Interviewer: How does a small protein grip a surface that mixes greasy side chains with charges that prefer water? That is the problem this bacterial Holliday junction resolvase poses for a 67-residue minibinder.

Target: MGLKSRNKGKTGEREIALIVSDLTGWTVRRKVRQLDGESDLEGVPGWCIEVKRHATATRGEVSDWWLQATMQATSEKALPVLFYRKDRDEWRAVWALGQQLGVNTAENWLRYEWAIEGSIAAWAAVAREIANLKEAA

Starting binder: RSLEELAGALFRLFNSEDADNDPELRRKRREMLAIAAEYRRTGDEREFRRRYEARGEEIIRYVERRR

Predicted starting complex, target first:
């Protein structure tokens, strides 16, 4: 049943929704689609969220996932964040260093070598600060 | 250029006042959204990268010729 499940990605999305809701106070939910497949999260305005839950997460794999997250975010006019978790490890978050430094105009700020990788809590602190700045403006 | 560099250039472009003031550029951005939506529906990463690159480069060329 759960051992042969292909729901690892769906479970990962639910886990992230709960963690982010707890850290931010926002109501974050897994976005449900009519067709099968991975769904984005909703309830995090301004962010395009990519969630990857796999057995492994090599540097090359994470770099590829980050690229796809940035390409999707660019199309949505949103900021990218990648949450990933490999077996027997904790969730990690990847987001743009340029977002924290205000270097949004540099062409390469979305490259993986310009990304920050840390905890979901660290990303959530950044996300809350960005939301507070937009509210004050 | 790399796909990373293309994505960065497009992000900067789409978040500029120039993008807000050009109806054709707004339409082209919506086409990119459609590419992302199709990817979410199909999961075809190779086709997504191919379409993203082709349309993204077209947008950059459009902006360059517009000047």
């Amino acid at each position: 049943m759960g051992l042969k499940s292909r729901n690892k990605g769906k479970t990962g999305e639910r886990e992230i929704a709960l963690i982010v809701s707890d850290l931010t106070g926002w109501t974050v939910r897994r976005k449900v689609r009519q067709l099968d497949g991975e769904s984005d999260l909703e309830g995090v305005p301004g962010w395009c969220i990519e969630v990857k839950r796999h057995a492994t997460a090599t540097r090359g794999e994470v770099s590829d996932w980050w690229l796809q997250a940035t390409m999707q975010a660019t199309s949505e006019k949103a900021l990218p964040v990648l949450f990933y978790r490999k077996d027997r490890d904790e969730w990690r978050a990847v987001w743009a260093l340029g977002q924290q430094l205000g270097v949004n105009t540099a062409e390469n700020w979305l490259r993986y070598e310009w990304a920050i990788e840390g905890s979901i809590a660290a990303w959530a602190a950044v996300a809350r600060e960005i939301a507070n700045l937009k509210e004050a403006a | 250029r790399s796909l990373e560099e293309l994505a960065g250039a497009l992000f900067r472009l789409f978040n500029s006042e120039d993008a807000d003031n050009d109806p054709e550029l707004r339409r082209k951005r919506r086409e990119m959204l459609a590419i992302a939506a199709e990817y979410r529906r199909t999961g075809d990463e190779r086709e997504f990268r191919r379409r993203y690159e082709a349309r993204g480069e077209e947008i950059i060329r459009y902006v360059e010729r517009r000047r």

Designer: Any groups it buries need compatible partners. Every structure and outcome here is a computed prediction, with no assay behind it.

Interviewer: The binder's Phe11 rests against target Thr74, Leu79, Trp109 and Leu110. Would arginine in its place alter binding?

Designer: Yes, predicted binding is far weaker, with no reliable pose. A charge probably suits this greasy patch poorly.

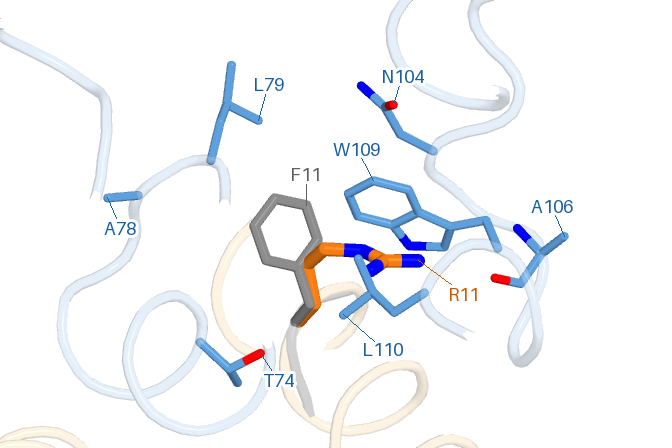
Arginine in place of Phe11, overlaid on the earlier pose near target Leu79 and Trp109, with old side chain gray, new orange and target blue. Throughout, dashed lines are the polar contacts of just the one model drawn; only those that persist from model to model count as bonds in the text.

Interviewer: Binder Glu4 touches target Leu67 and Arg111, while Gly8 grazes Glu107, Trp109 and Leu110. How do isoleucine in place of Glu4 and lysine in place of Gly8 change affinity?

Designer: They sharply lower predicted affinity and leave the pose uncertain. Neither substitution can be blamed alone.

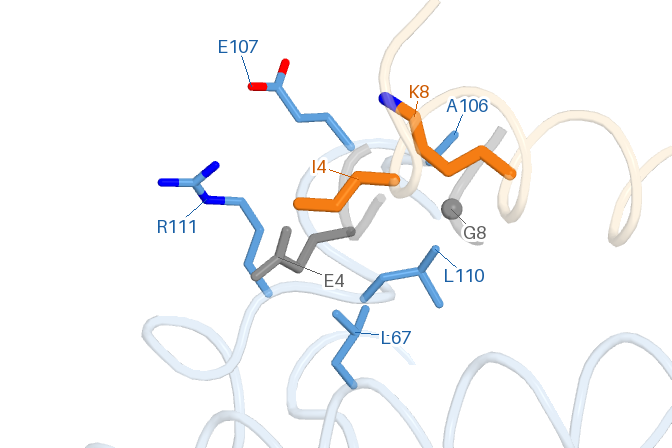
Isoleucine and lysine in place of Glu4 and Gly8, near target Leu67 and Glu107.

Interviewer: Does leucine in place of Phe48, which leans on target Met71, improve binding?

Designer: No, modelled binding is much worse, without a dependable pose. Leucine may leave part of the ring's space empty.

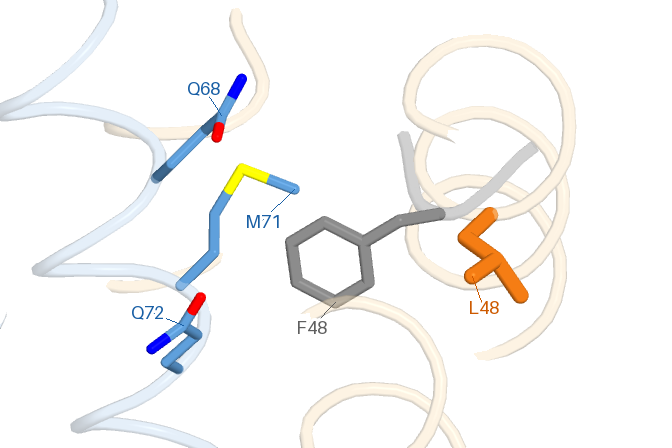
Leucine in place of Phe48, overlaid near target Met71.

Interviewer: Which way, if any, would valine in place of Phe14, against target Thr74, move binding?

Designer: Downward, in the prediction. No clear pose emerges; valine may be too short to reach.

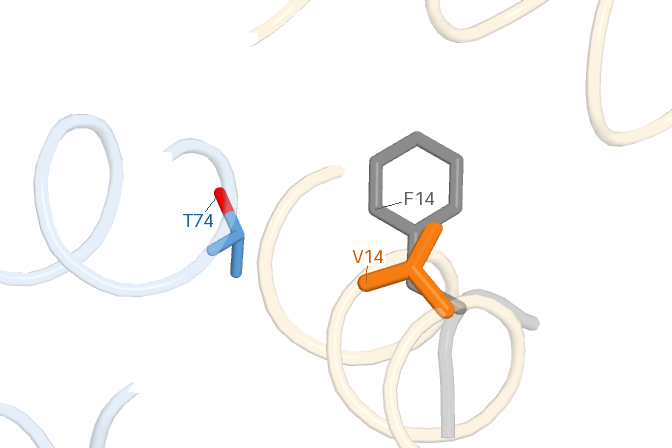
Valine in place of Phe14, near target Thr74.

Interviewer: Would tyrosine in place of Leu10, which only brushes target Thr74, make a difference?

Designer: Yes, computed binding is far weaker and the placement uncertain. That faint contact explains little, though a larger ring might crowd its neighbours.

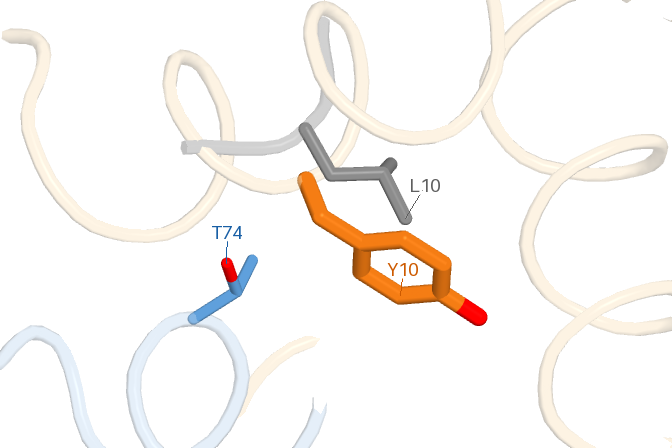
Tyrosine in place of Leu10, overlaid near target Thr74.

Interviewer: How does phenylalanine in place of Leu3, which meets target Leu67, change affinity?

Designer: Predicted affinity falls, with no settled pose. Both side chains are hydrophobic, so shape may be the trouble.

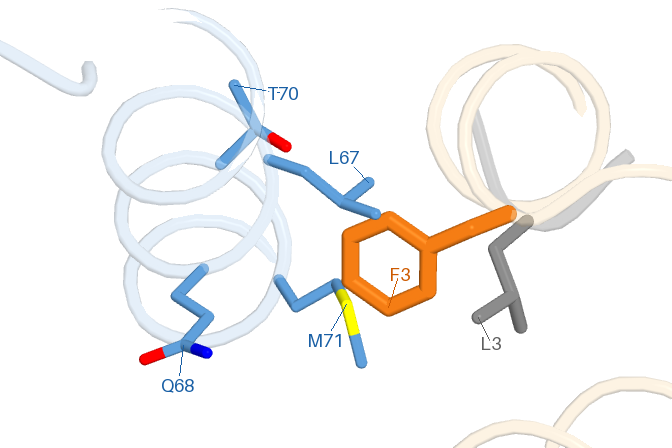
Phenylalanine in place of Leu3, overlaid near target Leu67.

Interviewer: Does glutamine in place of Glu4, beside target Leu67 and Arg111, help?

Designer: Yes, predicted binding rises, and this becomes the working design. Glutamine drops the charge but touches the same residues, so the contacts don't explain the gain.

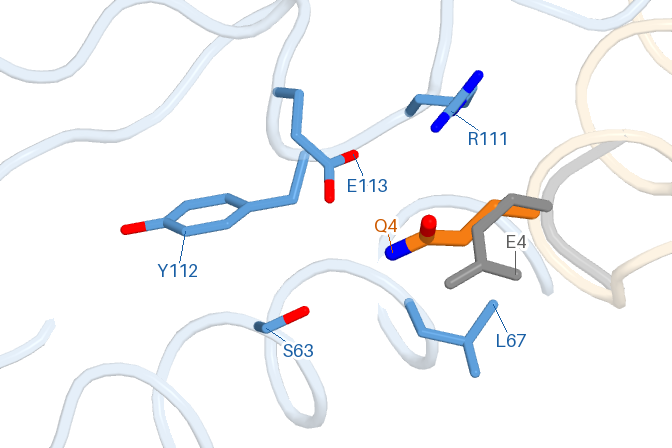
Glutamine in place of Glu4, near target Leu67 and Arg111.

Interviewer: Binder Arg29 now touches target Ser75 and Lys77, hydrogen-bonding to the serine's backbone. Where would binding go with alanine there, plus glutamate back in place of Gln4, against target Leu67 and Arg111?

Designer: Steeply downward in the model, with no trustworthy pose. This pair alone cannot apportion the loss.

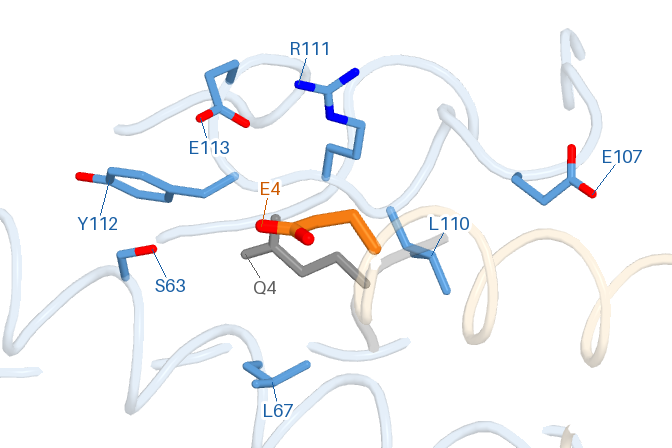
Glutamate in place of Gln4, overlaid near target Leu67 and Arg111.

Interviewer: Would alanine in place of Arg29, at those same Ser75 and Lys77 contacts, matter by itself?

Designer: Yes, expected binding is far weaker, the pose again unresolved. Alanine alone suffices, perhaps because it lacks arginine's reach and hydrogen bonding.

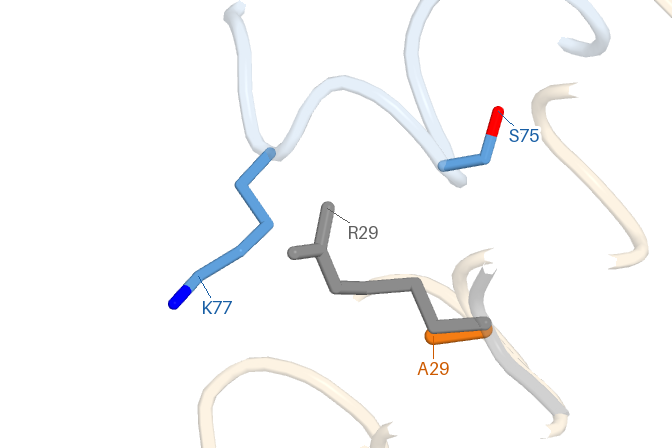
Alanine in place of Arg29, overlaid near target Ser75 and Lys77.

Interviewer: Binder Arg49 forms a salt bridge with target Asp64 and touches Met71. How does proline in its place change affinity?

Designer: It lowers predicted affinity. Proline makes no lasting contact and may distort the fourth helix. A new salt bridge from binder Glu5 to target Arg111 apparently cannot compensate.

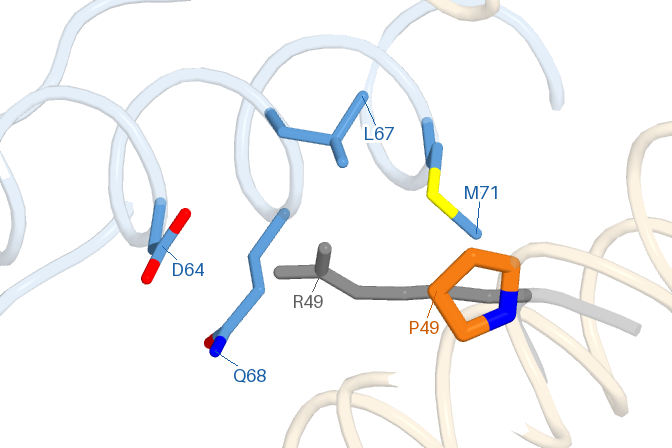
Proline in place of Arg49, near target Asp64 and Met71.

Interviewer: Does binding improve with glutamine in place of Leu3, against target Leu67, and lysine in place of Arg29, against target Ser75 and Lys77?

Designer: No, it is predicted to be much worse, with no convincing pose. Lost hydrophobic packing, altered hydrogen bonding or both could be responsible.

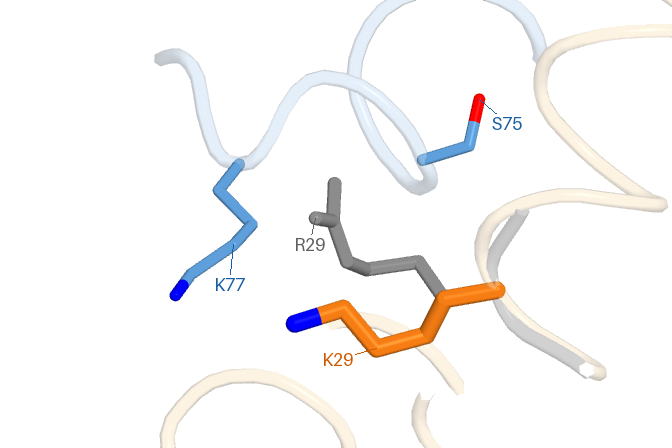
Lysine in place of Arg29, overlaid near target Ser75 and Lys77.

Interviewer: In what direction would arginine in place of Glu45, which hydrogen-bonds to target Gln68, move binding?

Designer: Strongly upward in the prediction, so it joins Gln4 in the working design. Arg45 forms a salt bridge with target Asp64, lies against Gly60 and Glu61, and hydrogen-bonds to Gly60's backbone. Positive charge probably suits this acidic stretch.

The pose also shifts. Binder Gln4 gains hydrogen bonds to target Ser63 and the Tyr112 backbone, binder Glu5 meets target Arg111, and binder Arg29 leaves Ser75 and Lys77.

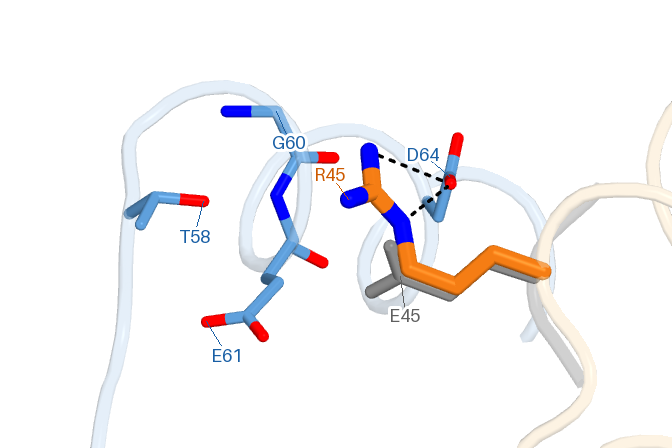
Arginine in place of Glu45, near target Gly60, Glu61 and Asp64, with the old binder overlaid on the new pose.

Interviewer: Would arginine in place of Leu33, nestled against target Met71, Gln72 and Ser75, change binding?

Designer: Yes, modelled binding weakens greatly. Arginine keeps Ser75 but trades the others for target Asp36 and Gly37. Despite new hydrogen bonds from binder Arg40, binder Leu10 loses target Met71 and binder Phe11 loses target Pro80, suggesting that the greasy packing loosens.

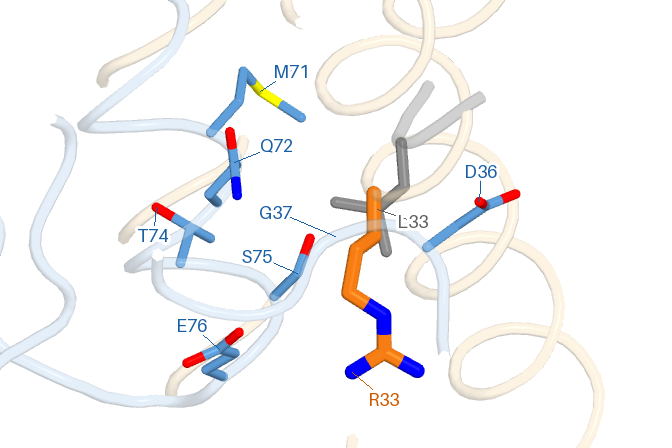
Arginine in place of Leu33, near target Asp36, Met71 and Ser75.

Interviewer: Binder Arg40 pairs with target Asp40 and Glu50 and hydrogen-bonds to Gln34, but sits near the positive Lys52. How does serine in its place change affinity?

Designer: Computed affinity drops sharply. Serine hydrogen-bonds to target Lys52 and Gln68, probably a poor exchange for the salt bridges.

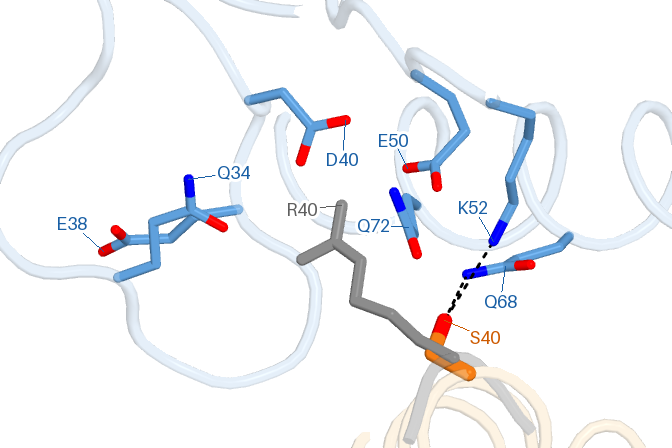
Serine in place of Arg40, near target Asp40, Glu50 and Lys52.

Interviewer: Does phenylalanine in place of Tyr52, which lies on target Leu67 and Met71, help?

Designer: No, predicted binding is worse. The ring keeps only Met71, which binder Leu33 stops touching. The hydroxyl may help position the ring, though no hydrogen bond to the target explains this.

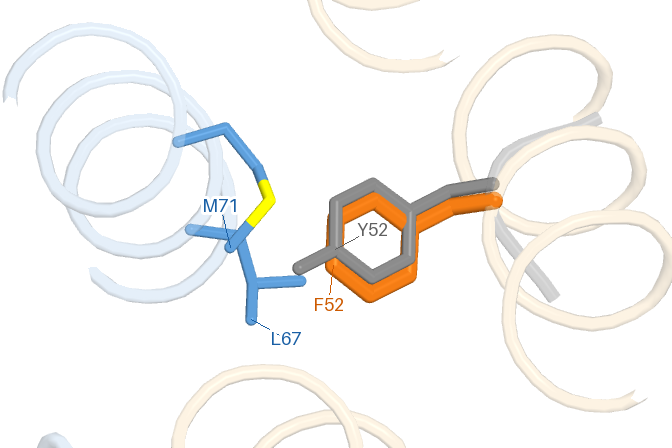
Phenylalanine in place of Tyr52, near target Leu67 and Met71.

Interviewer: Which way would serine in place of Leu10, now against target Met71, move binding?

Designer: Far downward in the model, with no secure pose. Since tyrosine also fares badly, this position seems to need a medium-sized hydrophobic side chain.

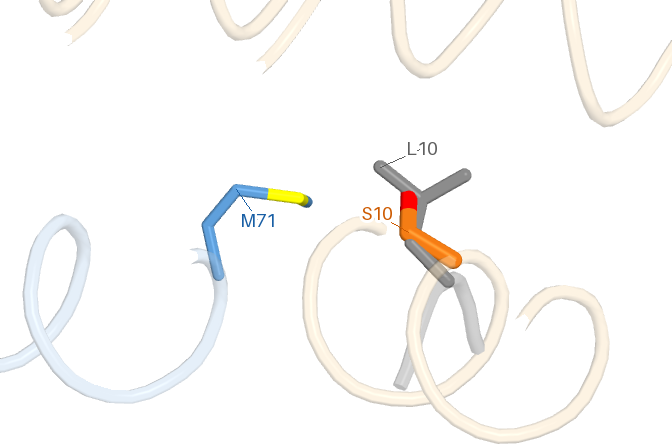
Serine in place of Leu10, overlaid near target Met71.

Interviewer: Binder Phe11 now touches target Thr74, Pro80 and Leu110. Would tyrosine there, with lysine in place of Arg40 at target Asp40 and Glu50, alter binding?

Designer: Yes, predicted binding is stronger, and both enter the working design. Tyrosine keeps the packing and adds hydrogen bonds to target Gln99 and the Ala78 backbone. Lysine keeps the salt bridges, losing both the bond to target Gln34 and the close approach to Lys52. Either substitution could supply the gain.

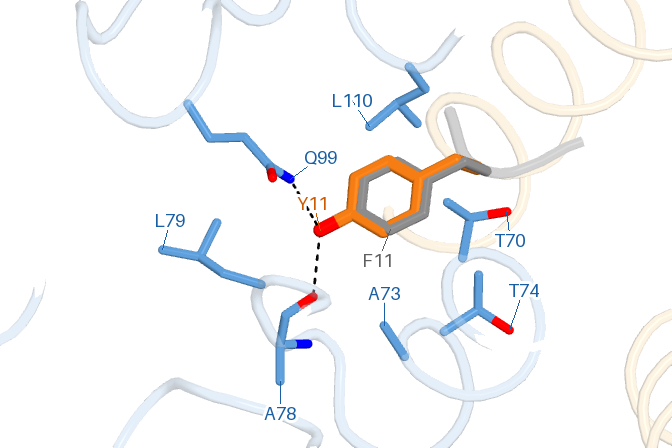
Tyrosine in place of Phe11, near target Thr74, Ala78, Gln99 and Leu110.

Interviewer: How does phenylalanine in place of Lys40, the partner of target Asp40 and Glu50, change affinity?

Designer: Expected affinity plunges, and no reliable pose remains. Like serine, the ring cannot form salt bridges, which probably explains both losses.

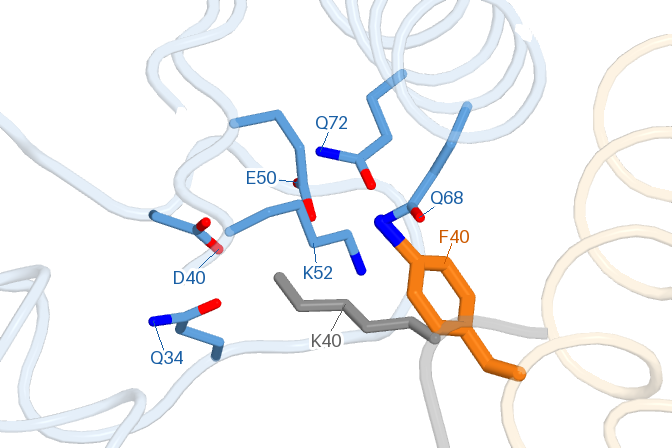
Phenylalanine in place of Lys40, near target Asp40 and Glu50.

Interviewer: Which design comes out best?

Designer: The one carrying Gln4, Tyr11, Lys40 and Arg45. It is predicted to bind far better than the start, with a confidently modelled interface.

Final binder: RSLQELAGALYRLFNSEDADNDPELRRKRREMLAIAAEYKRTGDRREFRRRYEARGEEIIRYVERRR

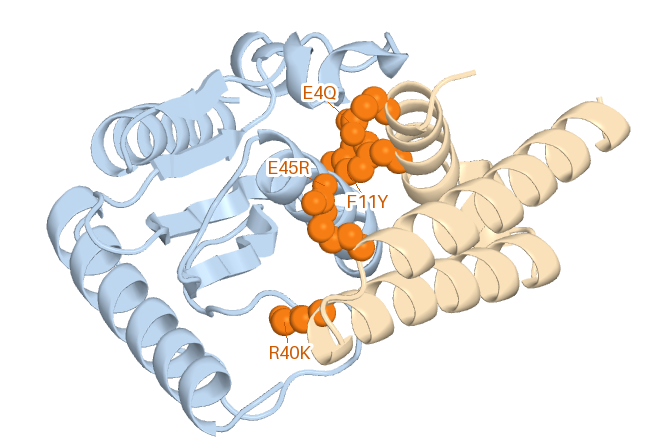
The final complex, target pale blue and binder pale orange, with substituted side chains as orange spheres.

Interviewer: What does this target want from a binder?

Designer: The predictions favor hydrophobic cover along target Leu67, Met71 and Thr74, from binder leucines at 3, 10 and 33, phenylalanines at 14 and 48, and tyrosine at 52. They favor an aromatic ring at binder position 11, glutamine over glutamate at 4, and arginine at 29, at least in the earlier pose. Positive side chains suit position 40, facing target Asp40 and Glu50, and positions 45 and 49, facing target Asp64.

They argue against putting arginine into the greasy contacts, shrinking the aromatic side chains, enlarging Leu3 or Leu10, placing proline in the helix at 49, or removing the charge at binder position 40.